# A minibinder for methionyl-tRNA formyltransferase

The starting design was a 63-residue minibinder that laid three β-strands against methionyl-tRNA formyltransferase from an unclassified Alistipes. All the structures and binding effects described here came from computation, and none was measured.

Target sequence: MNHEIDKGAILGQIKVPILDEDNVGTLYEKLMTVGTGLVLETVDRIAAGDITPTVQENADEATLHPAPKIFKEDCRIDWHREGRRIIDFIRGLSPYPAAWTGMFRDGSDEMQTAKIFAATFEEAVHGAPCGTVESDGRTFIRVACSDGWIVLGELQIAGKKRLAVRELLLGWRDVLQYRFE

Starting design: DDDDEAEVVIELELDGDDPFVLKARARRVGDKRLVLELFAEIVEVKDGYEAVVSVRLISVERN

The binder's third strand, from Tyr49 to Leu57, formed backbone hydrogen bonds with the target segment from Gly8 to Ile18. Side chains from all three strands rested on the neighbouring helical surface, which included target Leu31, Gly35, Val39 and Ile46. Each mutant was made from the running best and compared with it.

## The pairing strand and the sheet beside it

We began with E50H, which left predicted binding essentially unchanged. On the third strand, binder Glu50 had lain against target Lys15, whereas histidine met target Val16 and Pro17. The binder shifted, gaining some contacts and losing others. The exchange appeared to be about even, and the starting design remained the running best.

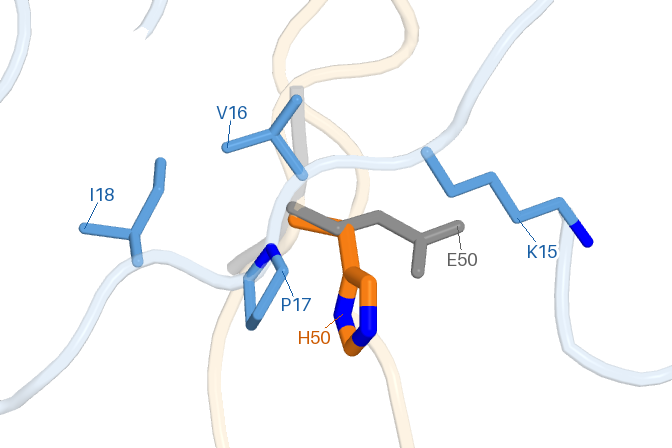
E50H near target Lys15, Val16, Pro17 and Ile18 (blue), with the old side chain in gray, the new one in orange and the old binder laid onto the new pose. These views use one predicted model apiece and draw its polar contacts as dashes; the text goes by what most predictions agree on, which may be fewer bonds.

With E44Y+V60R, predicted binding was reduced. Neither binder Glu44, on the second strand, nor Val60, on the third, had held a steady contact with the target. The mutant could not be placed reliably, so contacts offered no explanation, and neither edit could be singled out.

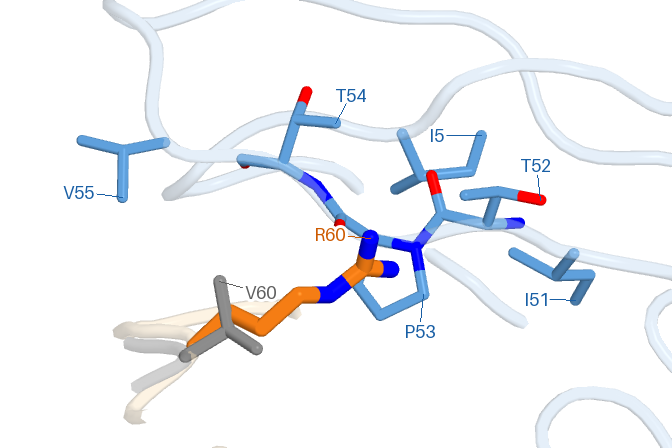
V60R near target Ile5 and Ile51 to Val55, with the mutant laid onto the earlier design's pose.

Next came R27V+L34Y+V60A, and the modelled interface improved. On the first strand, binder Arg27 had lacked a steady partner, but valine there reached target Val43. Binder Tyr34 kept the contact that leucine had made with target Ile46, and position 60 still made none. The pose shifted, adding a backbone hydrogen bond between binder Leu12 and target Tyr96.

Replacing a charge with a small hydrophobic group plausibly suited this nonpolar stretch of helix, although no mutant isolated that edit. All three edits were carried forward.

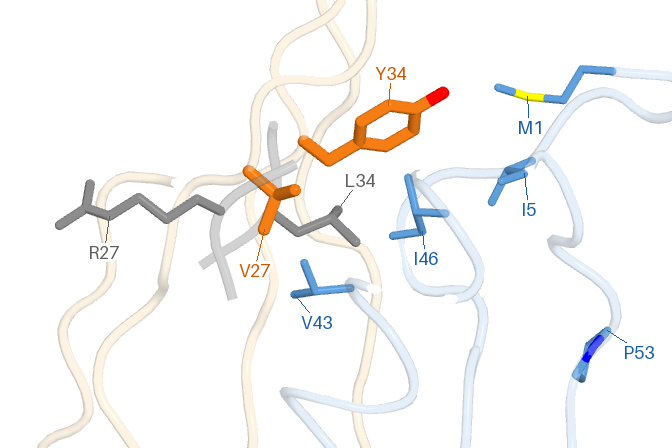
L34Y and R27V with target Met1, Ile5, Val43, Ile46 and Pro53.

## The middle of the pairing strand

V53L made the design more likely to bind, by the model. Binder Val53 had contributed a backbone hydrogen bond to target Ile14. Leucine preserved it and also nestled against target Ile14, Leu31, Val34 and Gly35. Its extra reach apparently filled space between the target's strand and helix, where glycine left room for a side chain.

Elsewhere, binder Glu50 gained a salt bridge with target Lys15, and the hydrogen bond to target Tyr96 disappeared. This mutant became the running best.

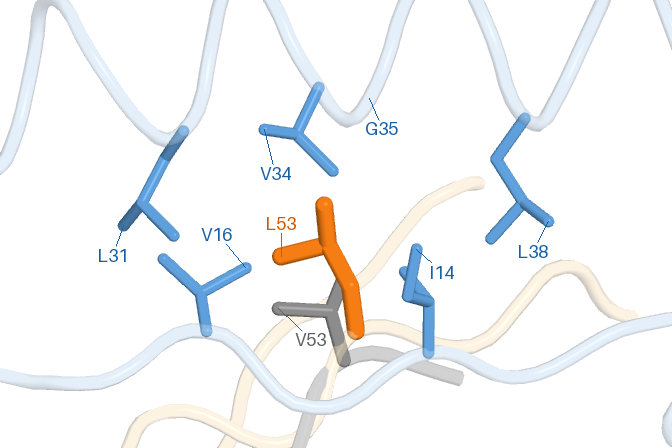
V53L among target Ile14, Val16, Leu31, Val34, Gly35 and Leu38.

One position earlier, V52I made no appreciable difference to predicted binding. Isoleucine touched target Gln13 just as valine had. Side chains alternate faces along a strand, so binder position 52 presumably pointed away from the groove that held Leu53, leaving an extra carbon little to fill. Valine stayed.

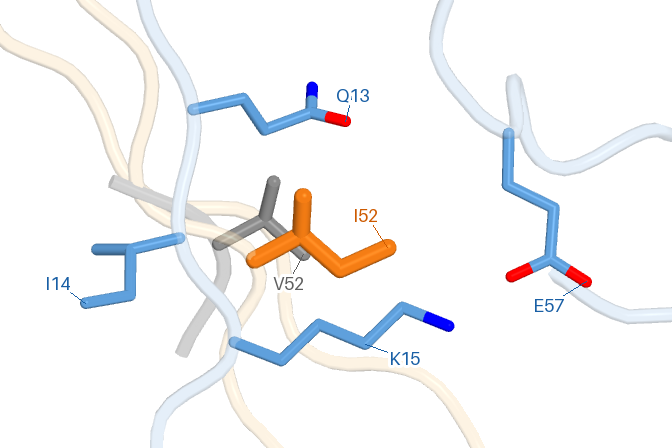
V52I beside target Gln13, Ile14, Lys15 and Glu57.

In the mutant F39H+V52P, the modelled interface deteriorated. Binder Phe39, on the second strand, had covered target Ile10, and the more polar histidine lost that contact. Binder Pro52 only grazed target Gln13, Ile14 and Lys15. New contacts appeared elsewhere, but the salt bridge was lost, as was the packing of binder Leu53 against target Ile14.

Proline lacks an amide hydrogen and fits poorly in a strand. Either that or the lost phenylalanine could have been responsible, and neither edit was kept.

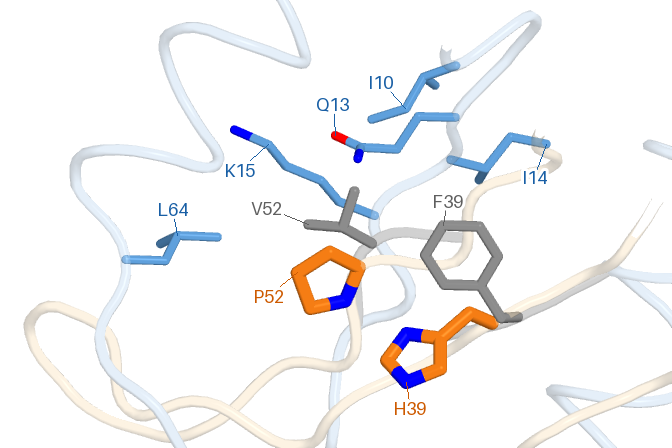
V52P and F39H with target Ile10, Gln13, Ile14, Lys15 and Leu64.

## The helix-facing sheet and the ends of the pairing strand

A24I+Y49I reduced predicted binding. On the first strand, binder Ile24 made fuller contact with target Val39 than alanine had. At the start of the third strand, binder Ile49 still touched target Ile18, but without the backbone hydrogen bond seen with tyrosine. The neighbouring salt bridge also went. Loosening this end of the strand may have outweighed the added packing, though the edits were not tried separately. Both were dropped.

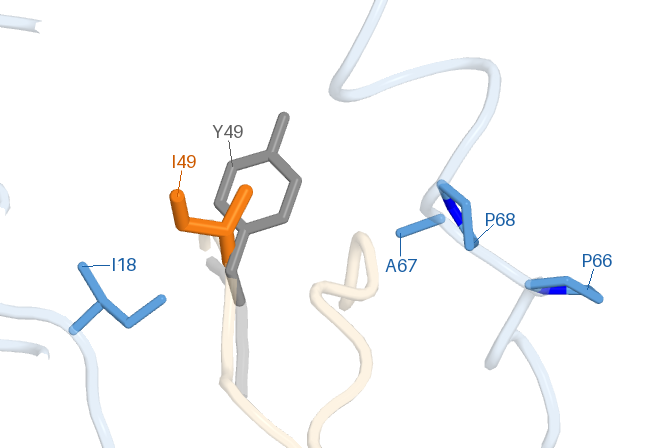
Y49I near target Ile18, Pro66, Ala67 and Pro68.

With R25Y, predicted binding improved. Binder Arg25, on the first strand, had made no lasting contact, while tyrosine lay against target Val39. The binder resettled, bringing its Leu22 onto target Leu31 and its Lys23 onto target Met32. An aromatic ring offers a broad nonpolar face, and it probably helped seat the first strand along the helix. The edit joined the running best.

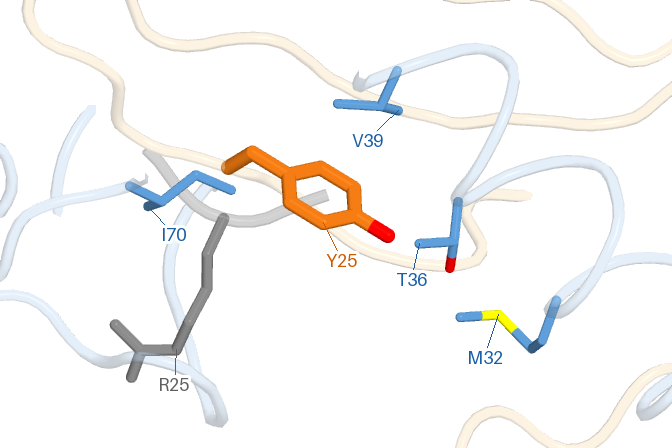
R25Y with target Met32, Thr36, Val39 and Ile70, the old binder laid onto the new pose.

The pair L36G+R56K left the design far less likely to bind, by the model. Binder Leu36, on the second strand, had only brushed target Leu11, Thr42 and Val43, and glycine lost even that. Binder Lys56 kept arginine's contact with target Ile10 and added Gly8. As the pose moved, binder Tyr25 reached target Val43, but binder Lys23 and Leu53 parted from target Met32 and Gly35, respectively.

Arginine to lysine is a conservative change, whereas glycine removes hydrophobic bulk and makes a strand more flexible. That made L36G the likelier cause, although this remained an inference. The pair was discarded.

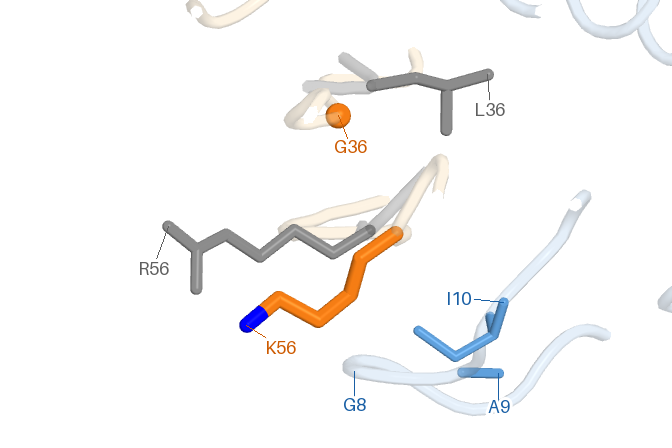
R56K and L36G with target Gly8, Ala9 and Ile10, the old binder laid onto the new pose.

L22Y sharply reduced predicted binding. Binder Leu22, on the first strand, had sat among target Tyr28, Leu31 and Met32, and tyrosine held none of these contacts. The binder moved, and its Ile42 met target Phe71. The larger, rigid ring with its polar hydroxyl probably could not fit where leucine had, so leucine was retained.

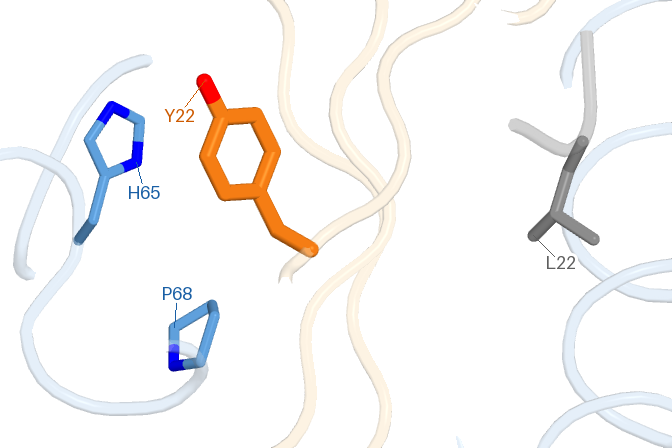
L22Y with target His65 and Pro68, the old binder laid onto the new pose.

## The binder's loops and the target's groove

After A6S+V8R, the model rated the design more likely to bind. Both positions lay in the binder's N-terminal loop, and neither had a steady target contact before or after. The pose shifted, but the contacts did not explain the gain. The two edits were carried forward together.

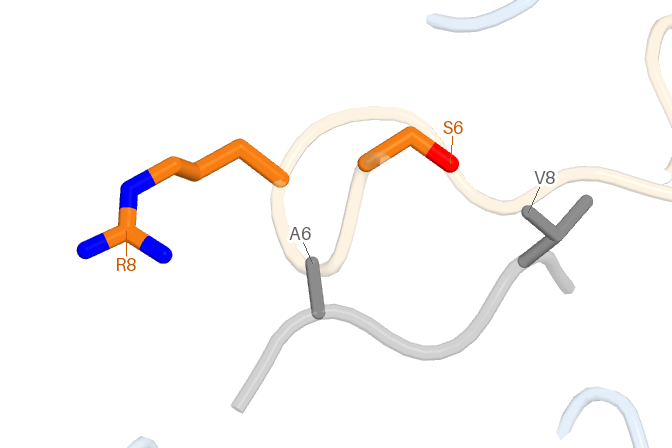
A6S and V8R, with the old binder laid onto the new pose and no target residue close enough to draw.

Back on the pairing strand, L53K greatly reduced predicted binding. In the running best, binder Leu53 had been surrounded by target Ile14, Val16, Leu31, Val34 and Gly35. With lysine, no dependable bound arrangement emerged. Burying a charge without a partner is costly, which suggested that leucine's earlier advantage over valine required nonpolar character as well as reach. Leucine stayed.

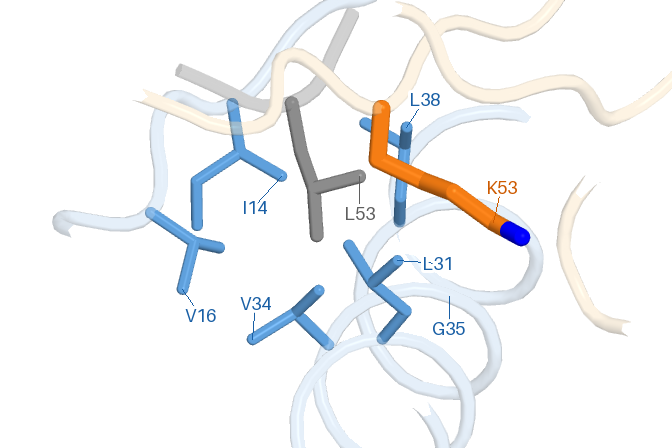
L53K with target Ile14, Val16, Leu31, Val34, Gly35 and Leu38.

For D15L, predicted binding was about the same. Neither aspartate nor leucine at this binder loop position engaged the target consistently, although the pose shifted. The new hydrophobic group seemed to have no target surface to cover, and it was not adopted.

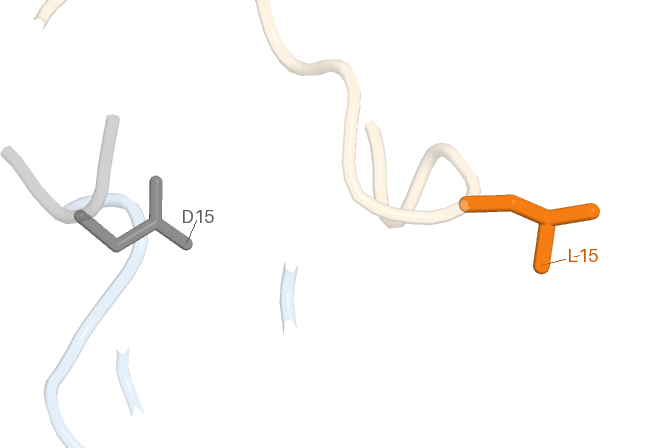
D15L, with the old binder laid onto the new pose and no target residue near enough to show.

V9I likewise left predicted binding effectively unchanged. The pose moved, but this binder loop residue found no regular partner as either valine or isoleucine. The running best stood.

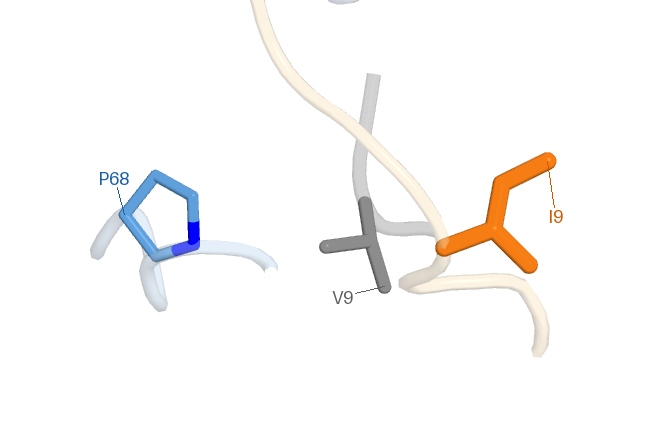
V9I with target Pro68.

With V55L, the modelled interface deteriorated. On the third strand, binder Leu55 kept valine's backbone hydrogen bonds to target Leu11 and Gly12, and its contacts with target Leu38, Val39 and Thr42. However, the pose shifted, binder Leu38 lost touch with target Val39, and the salt bridge broke. Valine seemed to fill this site already, so the same substitution that had helped at binder position 53 may here have nudged the sheet out of place. The edit was left behind.

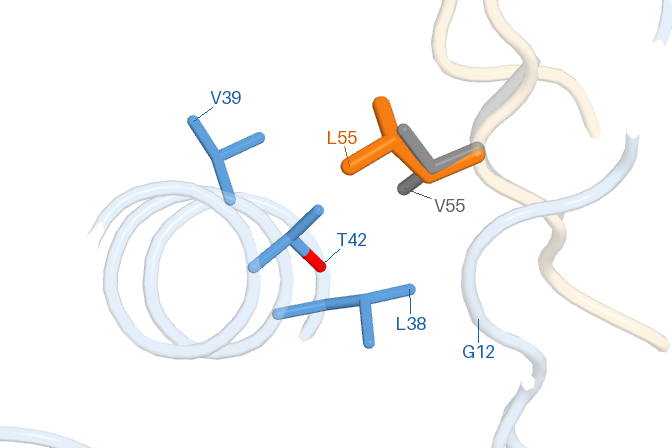
V55L among target Gly12, Leu38, Val39 and Thr42, with the old binder laid onto the new pose.

## The whole interface

The best design overall carried A6S+V8R+R25Y+R27V+L34Y+V53L+V60A. By the model, it was far more likely to bind than the starting design, and its interface was predicted with confidence.

Final design: DDDDESERVIELELDGDDPFVLKAYAVRVGDKRYVLELFAEIVEVKDGYEAVLSVRLISAERN

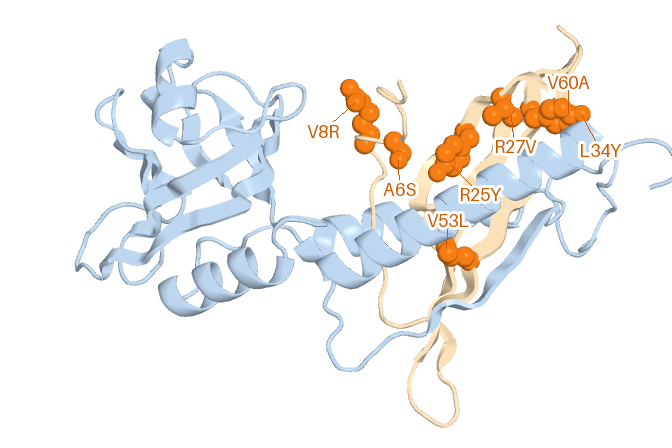
The final complex, with the target in pale blue, the binder in pale orange and the side chains that differ from the start as orange spheres.

What did this target want from a binder? The predictions favored a strand paired with target Gly8 to Ile18 through the backbones of binder positions 49, 51, 53, 55 and 57. Along it, they favored nonpolar side chains sized to each site: leucine at 53 and the smaller valine at 55. Binder position 52 accepted valine or isoleucine. Binder Glu50 formed a salt bridge with target Lys15, though its separate value was not established.

Against the target's helix, the predictions favored leucine at binder position 22 and tyrosine at 25. Binder Val27 and Tyr34 extended that surface to target Val43 and Ile46, but were supported only as part of a combined mutant. Binder Ser6 and Arg8 were favored as a pair, for no visible reason.

The clearest things to avoid, by the model, were lysine at binder position 53, tyrosine at 22 and, less severely, leucine at 55. Combined mutants also argued, less directly, against putting glycine or proline into the strands and against giving up binder Phe39 or Tyr49.